The binder covers a broad strand face on a lipocalin-like domain-containing protein from Bacteroidota; the sequence shown may be one domain of it. That face is greasy in the middle and polar at the edges.

Target sequence: MRQFLKYNKMKFKSLFAFLALAATVVSCGKKEASVSEKLVGNWTGTNNIEITITDSTGNTVIQEISAPIDFEYLADSTFTALITINESITFKFGGIAEVTDSLVKFTGTYTANSIMDMTGDLVYNEDKTVAISYRAHNPEGNVIISGKAAVNPKQ

The target's I51, I53, V61, F91 and V143 give the surface its hydrophobic character. Around them sit acids (E50, D55, E64) and polar loop residues (N113, N138, N142). The binder is a 66-residue minibinder. Its one strand pairs with the target strand through T60, I62 and E64, its second helix lies over I53 and D55, and the loop and third helix that follow reach I51, F91 and Q63. Helix 1 stays mostly clear of the target.

Starting design: ESVEEKINERLKEEGYPTKVRVEIPTEEDDLREVLKEIEEFIKKYEDQLPSSFKIVLEVIEEYLNQ

A model of the two together, with the target as the first chain:
């Protein structure tokens, strides 16, 4: 029985120290949600889009579009967005965000007619809105899609 | 009615919630030659542009065939 008592005494002391440590951690962790945690969810709003093509002599055609956007941000910092142009046409983008303090930068792809590389930023505002800013371009850099969206939590 | 205005009228008729601007940096250039260059350039990248640019091409081609 001596080994049994020694085992129980050691387990009891370890368990007590573990519980005290866990309680300390919980007490020190007064939680404000991180920006990454606050971004998780479904968002809806308006996306203002500018599509630019520029020829070699500087002649430029600029198309401006304002359209509904649905934006989903996941716990793994991946996201997707659907932009409804009309009944037949949608644009979409998706990618991965990198959060550093309050700064949220992202990379991914943008699909309108073809797939383009995209970068951008997210800003989580105090009023629980998210500002999205992005730029996508073709390999030659003479077709540019840029956009800004303001989104709110989807009800 | 300018080419830009014609483009925008046609885009509205086709149900695009969009506006187009055409910026030509040299005012002394021949408008027909500039529009030919723009048309050729848009056609070159047509598969990378939204389908609304087909409307831009159609209006430019109509102007050039007058």
């Amino acid at each position: 029985m001596r080994q049994f008592l020694k085992y129980n005494k050691m387990k009891f002391k370890s368990l007590f120290a573990f519980l005290a440590l866990a309680a300390t951690v919980v007490s020190c962790g007064k939680k404000e949600a991180s920006v990454s945690e606050k971004l998780v969810g479904n968002w809806t709003g308006t996306n203002n889009i500018e599509i630019t093509i520029t020829d070699s002599t500087g002649n430029t055609v600029i198309q401006e579009i304002s359209a509904p956007i649905d934006f989903e941000y996941l716990a793994d910092s991946t996201f997707t967005a659907l932009i409804t142009i009309n009944e037949s046409i949608t644009f979409k983008f998706g990618g991965i965000a990198e959060v550093t303090d309050s700064l949220v930068k992202f990379t991914g792809t943008y699909t309108a007619n073809s797939i383009m590389d995209m970068t951008g930023d997210l800003v989580y505002n105090e009023d629980k809105t998210v500002a999205i800013s992005y730029r996508a371009h073709n390999p030659e850099g003479n077709v540019i899609i840029s956009g800004k969206a303001a989104v709110n939590p989807k009800q | 009615e300018s080419v830009e205005e014609k483009i925008n009228e046609r885009l509205k008729e086709e149900g695009y919630p969009t506006k187009v601007r055409v910026e030509i940096p040299t005012e002394e250039d021949d408008l027909r030659e500039v529009l030919k260059e723009i048309e050729e350039f848009i056609k070159k990248y047509e598969d990378q542009l939204p389908s609304s640019f087909k409307i831009v091409l159609e209006v430019i081609e109509e102007y050039l065939n007058q």

Every structure here is predicted, and the changes in binding come from a computational model that scores those predicted interfaces; nothing is measured.

The first variant makes two edits on the pairing strand: V to L at position 20 and E to F at position 23. V20 packs on the target's Q63, while E23 pairs backbone to backbone with T60 and rests on I62. What this variant does to predicted binding, relative to the incumbent, is reduce it, plainly though not drastically. L20 and F23 both turn up against V61, but the backbone pairing with T60 disappears, and that is probably the main cost. The starting design remains the incumbent.

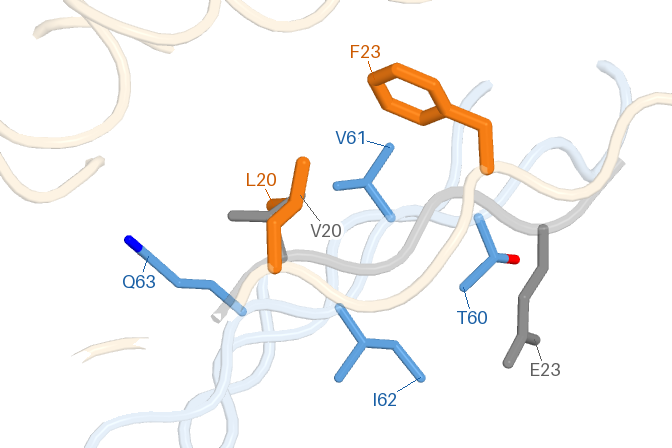
Close-up of V to L at position 20 and E to F at position 23, with the old side chains in gray, the new ones in orange and the target's T60, V61, I62 and Q63 in blue. In every panel, a dashed line is a polar contact in that particular model; the description keeps to bonds found in a majority of the models.

Next come K to R at position 19 and R to I at position 21, on the same strand. K19 pairs with E64 through its backbone. R21 pairs with I62, packs on it and forms a salt bridge with E64. Predicted call: this reduces binding, by a large margin. R19 picks up a salt bridge to E64, so that charge contact is partly replaced, while I21 keeps only its backbone pairing. Losing the long, charged R21 side chain may hurt, but the contacts don't fully explain so large a drop. Neither edit is kept.

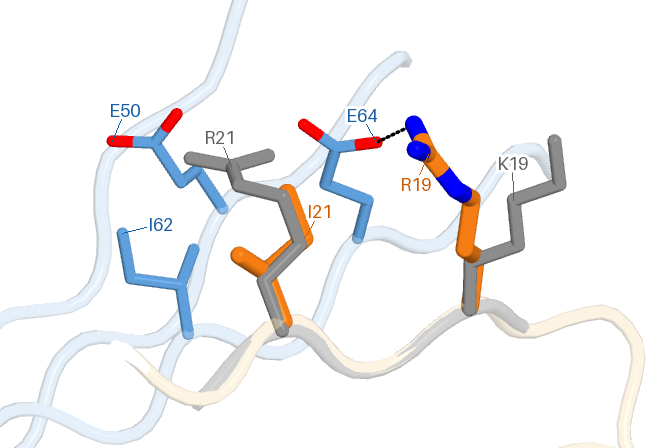
Close-up of K to R at position 19 and R to I at position 21, near the target's E50, I62 and E64.

The next variant combines E to R at position 23 with D to G at position 47. E23 is the residue paired with T60; D47, in helix 2, hydrogen bonds to N113 through its backbone. Against the incumbent, the predicted advantage goes to the incumbent, and it is large. R23 keeps both the pairing and the packing on I62, but G47 only grazes N113. Glycine tends to loosen a helix, which may be why that bond goes, though the two edits can't be separated. The incumbent stands.

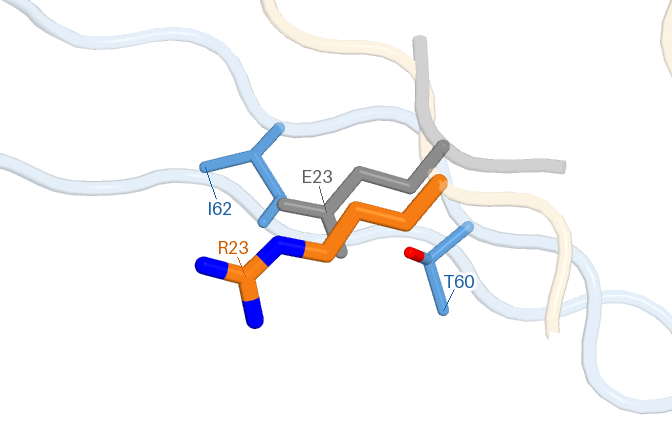
Close-up of E to R at position 23, with the target's T60 and I62.

Two edits at the margin follow: L to R at position 11, in helix 1, and G to A at position 15, in the loop after it. L11 brushes Q63 and G15 brushes N86. Applied to this binder, they yield a looser predicted binder of the target, by a plain margin. Neither new residue holds a lasting contact. Elsewhere Y16 comes off I89 and I42 comes off I53, while E46 and S52 gain backbone hydrogen bonds. Trading a greasy leucine for a charge may contribute. The incumbent is unchanged.

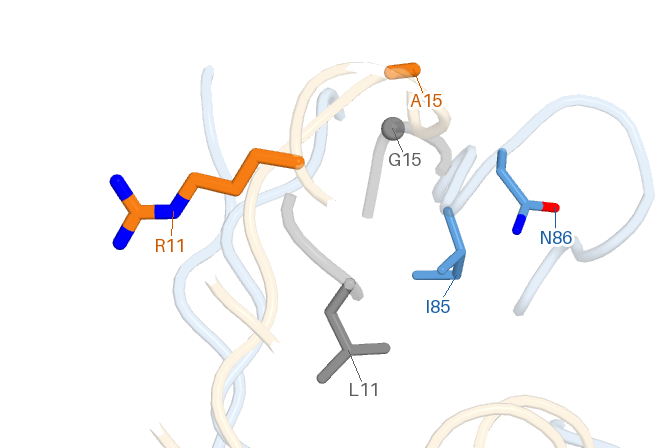
Close-up of L to R at position 11 and G to A at position 15, with the old binder laid onto the new pose and the target's I85 and N86 shown.

Now P to N at position 25, in the loop after the strand, and E to N at position 37, in helix 2. P25 packs on G58 and N59, and E37 puts a negative charge close to the target's D55. This pair is predicted to improve binding, plainly. N25's side chain hydrogen bonds to the backbone of G58, and its own backbone bonds to N59. N37 sits loosely by D55 and T57. Relief of the repulsion at D55 and the new polar contacts both look like plausible causes, but nothing separates them. Both edits carry forward, and this design is the new incumbent.

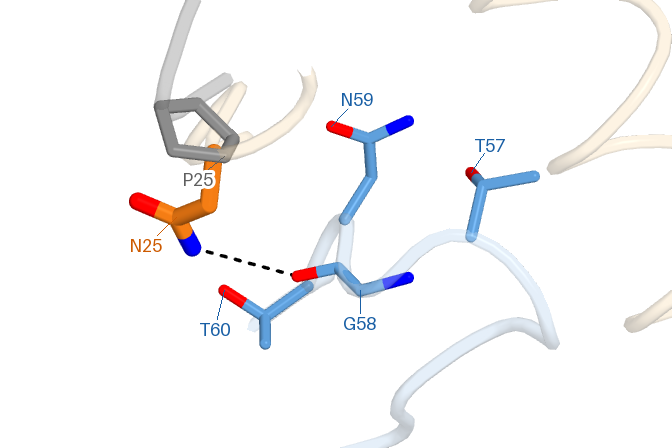
Close-up of P to N at position 25, with the target's T57, G58, N59 and T60.

On that background, P becomes D at position 17, just before the strand, and E becomes K at position 62, in helix 3. P17 packs on I85; E62 touches nothing on the target. What this variant does to predicted binding, relative to the incumbent, is improve it, again plainly. Yet neither D17 nor K62 makes a stable contact. The gains lie elsewhere: T18's side chain bonds to the backbone of E64, and N37 now hydrogen bonds to D55. The contacts don't show how the edits bring this about. Both are kept, and the incumbent changes again.

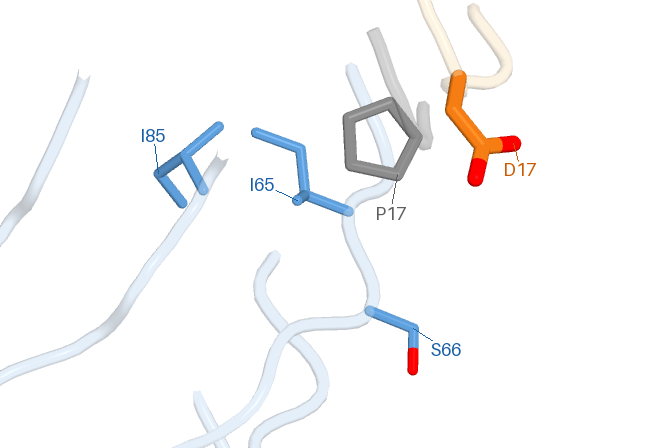
Close-up of P to D at position 17, with the target's I65, S66 and I85.

Helix 2 takes the next two edits, Y to N at position 45 and Q to K at position 48. Y45 packs across I53, E140, N142 and V143, and Q48 hydrogen bonds to N138. Predicted call: a large reduction in binding. The model finds no trustworthy placement for this variant, so there are no new contacts to read. A small polar asparagine can't cover what an aromatic ring covers, which may be much of the problem. The incumbent stays.

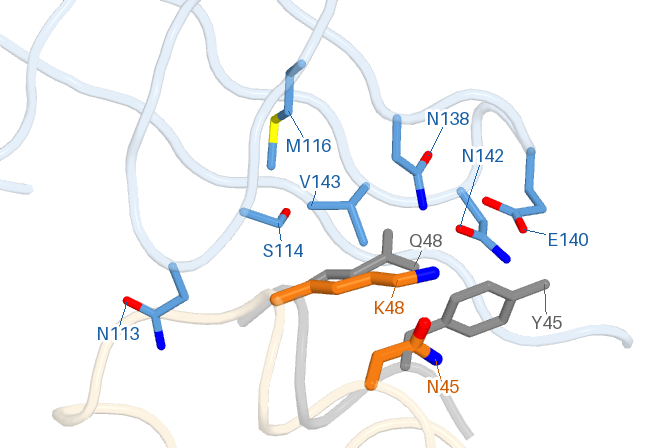
Close-up of Y to N at position 45 and Q to K at position 48, around the target's N113, S114, M116, N138, E140, N142 and V143.

The same two positions change more gently in the next variant, with Y to F at 45 and Q to A at 48. The old contacts are those just described. Against the incumbent, the predicted advantage is the incumbent's, and it is large. F45 packs on the same target residues as the tyrosine did, and A48 leans on V143 but gives up the bond to N138. Since the ring's packing survives, the lost polar groups are the likelier cause. Neither edit is adopted.

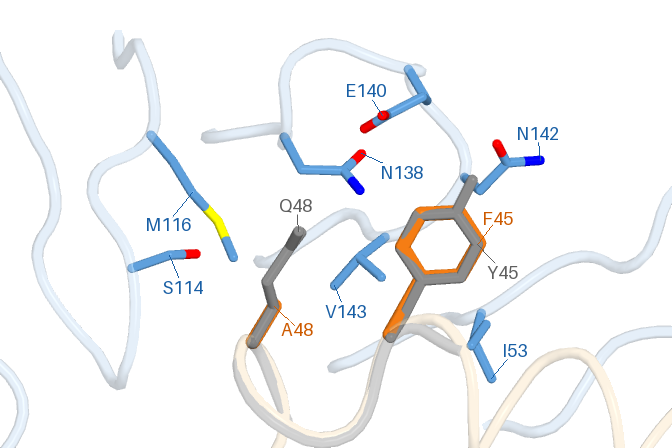
Close-up of Y to F at position 45 and Q to A at position 48, with the old binder laid onto the new pose, near the target's I53, S114, M116, N138, E140, N142 and V143.

The next variant pairs E to M at position 1, a terminal residue away from the target, with V to F at position 22, on the strand. V22 only skims T60 and V61. Applied to this binder, the edits yield a predicted binder equivalent to the incumbent. F22 now packs firmly on V61 and Y16 gains I89, while T18 loses its packing on Q63. These shifts may simply offset one another. The incumbent is retained without either edit.

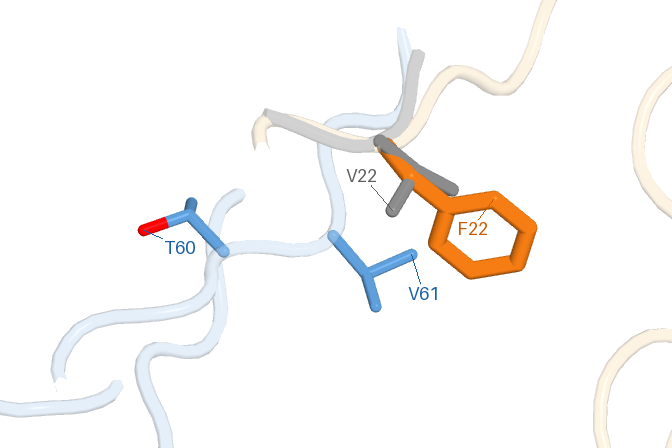
Close-up of V to F at position 22, with the target's T60 and V61.

I to K at position 42, in helix 2, arrives with S to L at position 52, in helix 3. I42 packs on I53, and S52 hydrogen bonds to Q63. The combination is predicted to weaken binding, by a lot. K42 loses the target altogether; L52 packs on Q63 and I65 but drops the hydrogen bond. A charged lysine is a poor partner for I53, which probably counts against the variant, though the loss at S52 may count too. The incumbent holds.

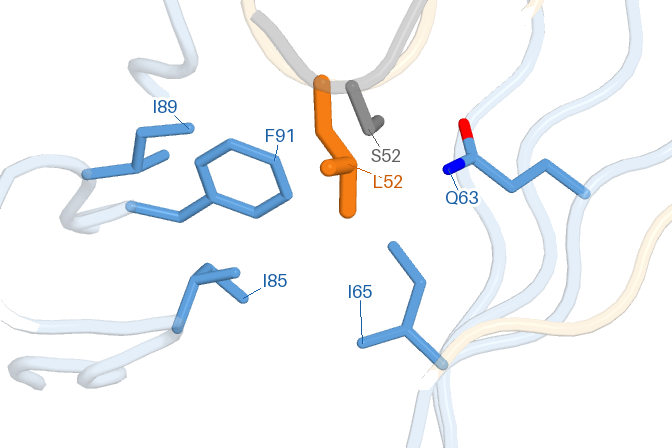
Close-up of S to L at position 52, with the old binder laid onto the new pose and the target's Q63, I65, I85, I89 and F91 shown.

Then Q to E at position 48 joins F to I at position 53, in helix 3. Q48 bonds to N138, and the binder's F53 packs on V61 and Q63. What this variant does to predicted binding, relative to the incumbent, is reduce it, and heavily. E48 rests on S114 instead, and the new isoleucine only skims the target. Y45 gains hydrogen bonds to E140 and N142, but T18 loses its contacts with Q63 and E64. Isoleucine is smaller than phenylalanine and has no ring, so it probably covers this patch less well. The incumbent is untouched.

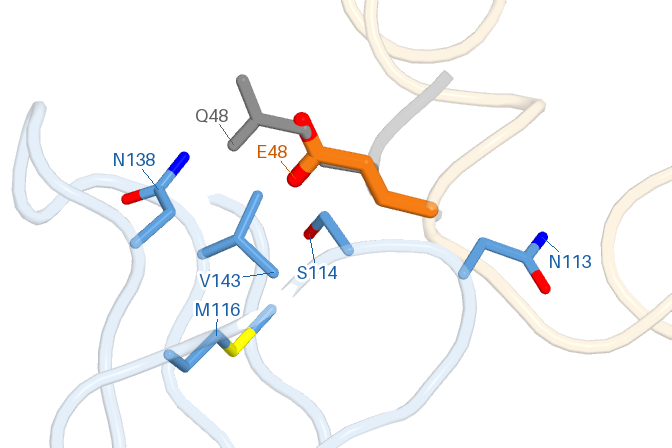
Close-up of Q to E at position 48, with the target's N113, S114, M116, N138 and V143.

The next variant reverses an earlier edit, N to P at position 25, and adds L to Y at position 49, in the loop between helices 2 and 3. N25 holds N59 through its backbone; L49 packs on I53 and V143, and its backbone bonds to N113. Predicted call: binding is reduced, by a large margin. The model can't place this variant reliably. Tyrosine is bulkier than leucine and may not fit the same spot, but that is only a guess. The incumbent keeps N25 and L49.

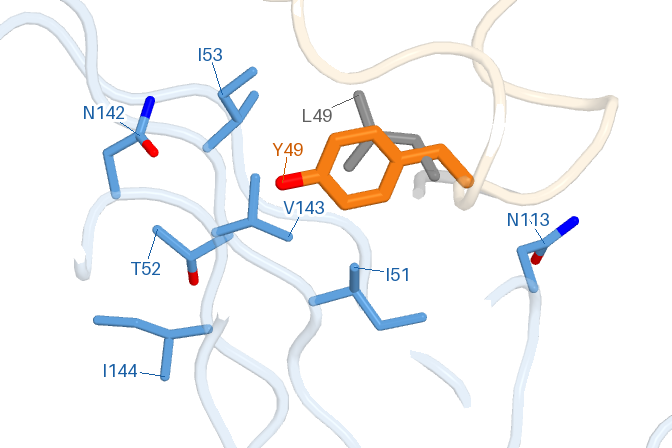
Close-up of L to Y at position 49, with the variant laid onto the earlier design's pose, near the target's I51, T52, I53, N113, N142, V143 and I144.

Y to F at position 45 returns, this time beside P to E at position 50, in the same loop. Y45 packs on I53, E140, N142 and V143, and P50 packs on I51. Set against the incumbent, the predicted advantage is the incumbent's, by a wide margin. Again no dependable pose emerges. A negative charge facing greasy I51 is a likely liability, on top of whatever the lost tyrosine hydroxyl costs. Nothing carries forward.

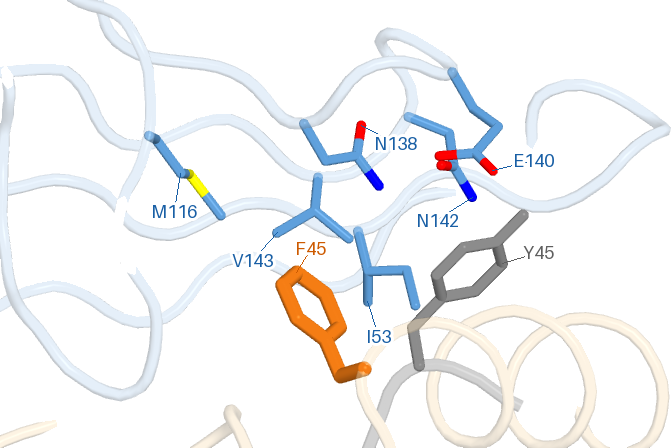
Close-up of Y to F at position 45, with the variant laid onto the earlier design's pose, near the target's I53, M116, N138, E140, N142 and V143.

V to F at position 22 also comes back, now with I to L at position 7, in helix 1. V22 still only skims T60 and V61, and I7 has no contact with the target. Applied to this binder, the pair yields a tighter predicted binder, by a plain margin. F22 packs on V61, I24 reaches N59, and F41 spreads onto I53 and N59. An aromatic ring suits V61, but the same edit alongside E1M gives only a tie, so F22 can't take the credit alone. Both edits are kept, making a new incumbent.

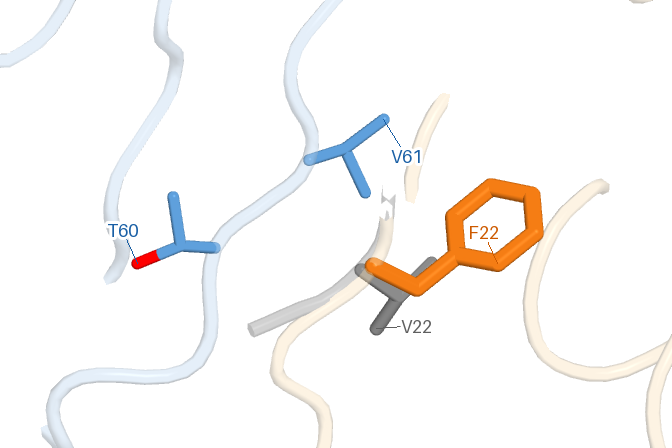
Close-up of V to F at position 22 in the later background, with the target's T60 and V61.

Next, E to K at position 13, in helix 1, goes with Y to N at position 45. E13 touches nothing on the target; Y45 now packs on I53 and D55. The variant is predicted to weaken binding, severely. K13 also makes no contact, while N45 keeps I53 but loses D55. With position 13 away from the interface, the missing aromatic ring is the likelier cause. The incumbent remains.

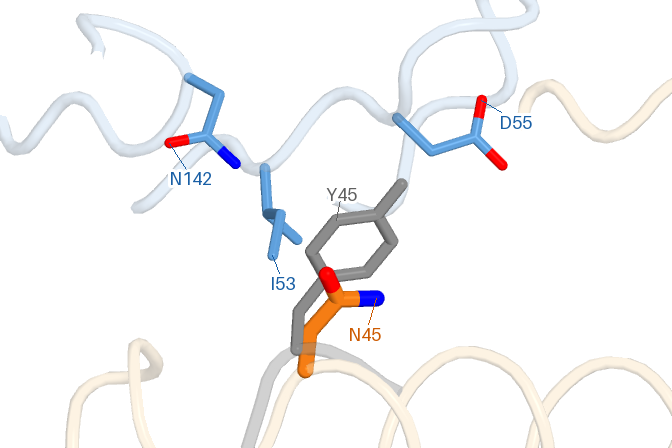
Close-up of Y to N at position 45, with the target's I53, D55 and N142.

D to P at position 17 is then combined with S to D at position 51, at the start of helix 3. D17 now pairs with S66 through its backbone. S51 pairs with A112 in the same way, and its side chain also bonds to the A112 backbone. What this variant does to predicted binding, relative to the incumbent, is essentially nothing. P17 keeps the S66 pairing. D51 gives up A112 and packs on I89 and N113 instead, which may compensate. The incumbent is left as it is.

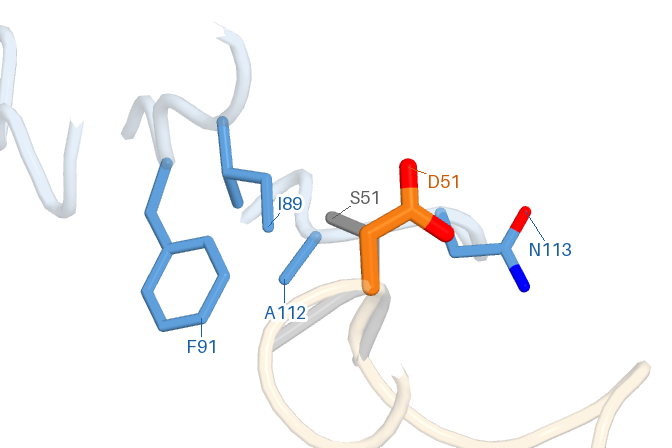
Close-up of S to D at position 51, with the target's I89, F91, A112 and N113.

The next variant makes E to S at position 23 and F to H at position 41, in helix 2. E23 pairs with T60, and F41 packs on I53, D55, N59 and V61. Predicted call: a large loss of binding. S23 keeps its pairing. H41 bonds to the backbone of I53 and still touches D55 and V61, but no longer packs on I53 or N59. Histidine is more polar than phenylalanine, probably a poorer match for this greasy patch. The incumbent stays put.

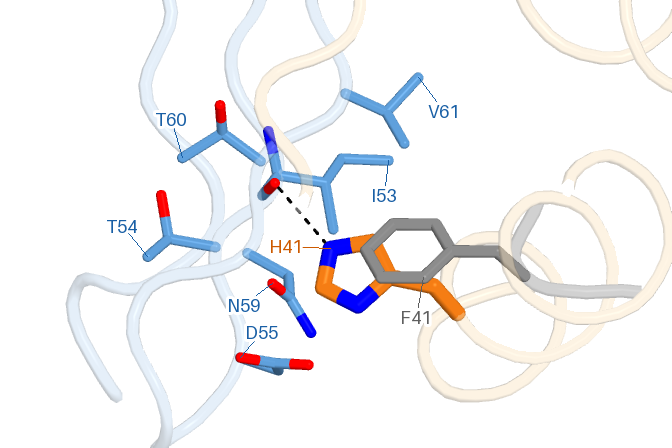
Close-up of F to H at position 41, with the target's I53, T54, D55, N59, T60 and V61.

Helix 3 takes S to Y at position 52 and F to Q at position 53. S52 hydrogen bonds to Q63 through both backbone and side chain and packs on F91; F53 packs on I51 and Q63. Between this variant and the incumbent, the predicted advantage lies with the incumbent, and it is large. The model offers no reliable pose. Swapping a small residue for a bulky one and an aromatic for a polar one may both hurt. Neither edit is retained.

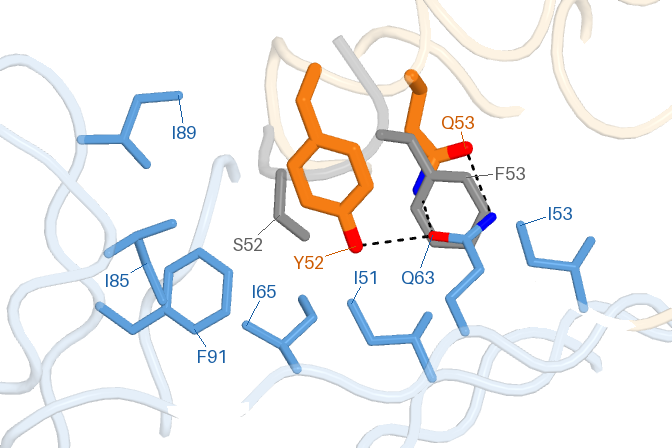
Close-up of S to Y at position 52 and F to Q at position 53, with the target's I51, I53, Q63, I65, I85, I89 and F91.

D to P at position 17 appears again, now with Y to N at position 45. D17 pairs with S66, and Y45 packs on I53 and D55. Applied to this binder, the two yield a much looser predicted binder. P17 keeps its pairing, but N45 loses the target entirely, and Q48 and L49 let go of N142 and V143. Because the proline also sits in a variant that ties, the loss of Y45 is the more likely culprit. The incumbent stands.

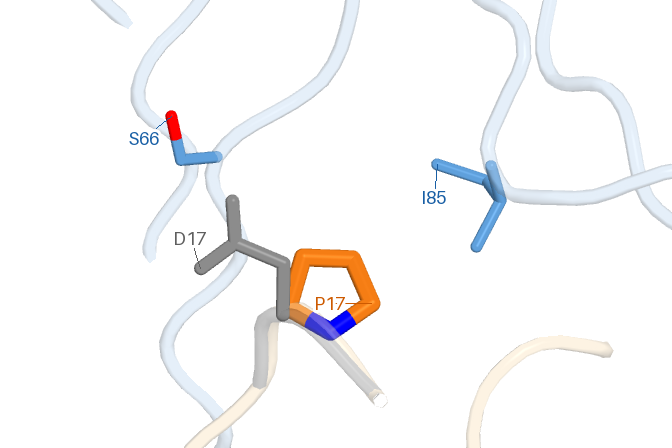
Close-up of D to P at position 17, with the target's S66 and I85.

The best design of the run is therefore the one that carries P25N, E37N, P17D, E62K, I7L and V22F together, and it is predicted to bind far better than the starting design.

Final design: ESVEEKLNERLKEEGYDTKVRFEINTEEDDLREVLKNIEEFIKKYEDQLPSSFKIVLEVIEKYLNQ

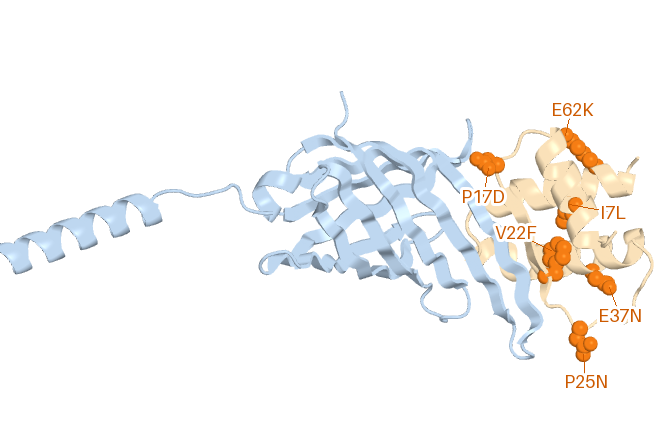
The whole final complex, with the target in pale blue, the binder in pale orange and the side chains that differ from the start as orange spheres.

What the predictions favor for this target is a paired strand beside a well-filled greasy patch. On the strand, K19, R21 and E23 keep their backbone pairing with E64, I62 and T60, and R21 adds positive charge facing E50 and E64. Every variant that changes these residues is predicted to do worse, though always with two edits at once. F22 is acceptable against V61 and possibly helpful.

Helix 2 needs aromatics: F41 over I53, D55, N59 and V61, and tyrosine specifically at 45, where neither phenylalanine nor asparagine holds up in any pairing tried. Q48 is best left as glutamine, since lysine, alanine and glutamate all appear only in much weaker predicted binders. I42, L49 and P50 supply compact hydrophobic contacts, and F53 supplies a ring over I51 and Q63, beside a small, hydrogen-bonding S52.

Near D55, G58 and N59, the polar N37 and N25 look better than the original glutamate and proline, although they were tested together. Position 17 is forgiving, taking aspartate or proline with its S66 pairing intact. The things to avoid are charge pressed against I51 or I53, acid beside D55, and small or polar stand-ins for the aromatics.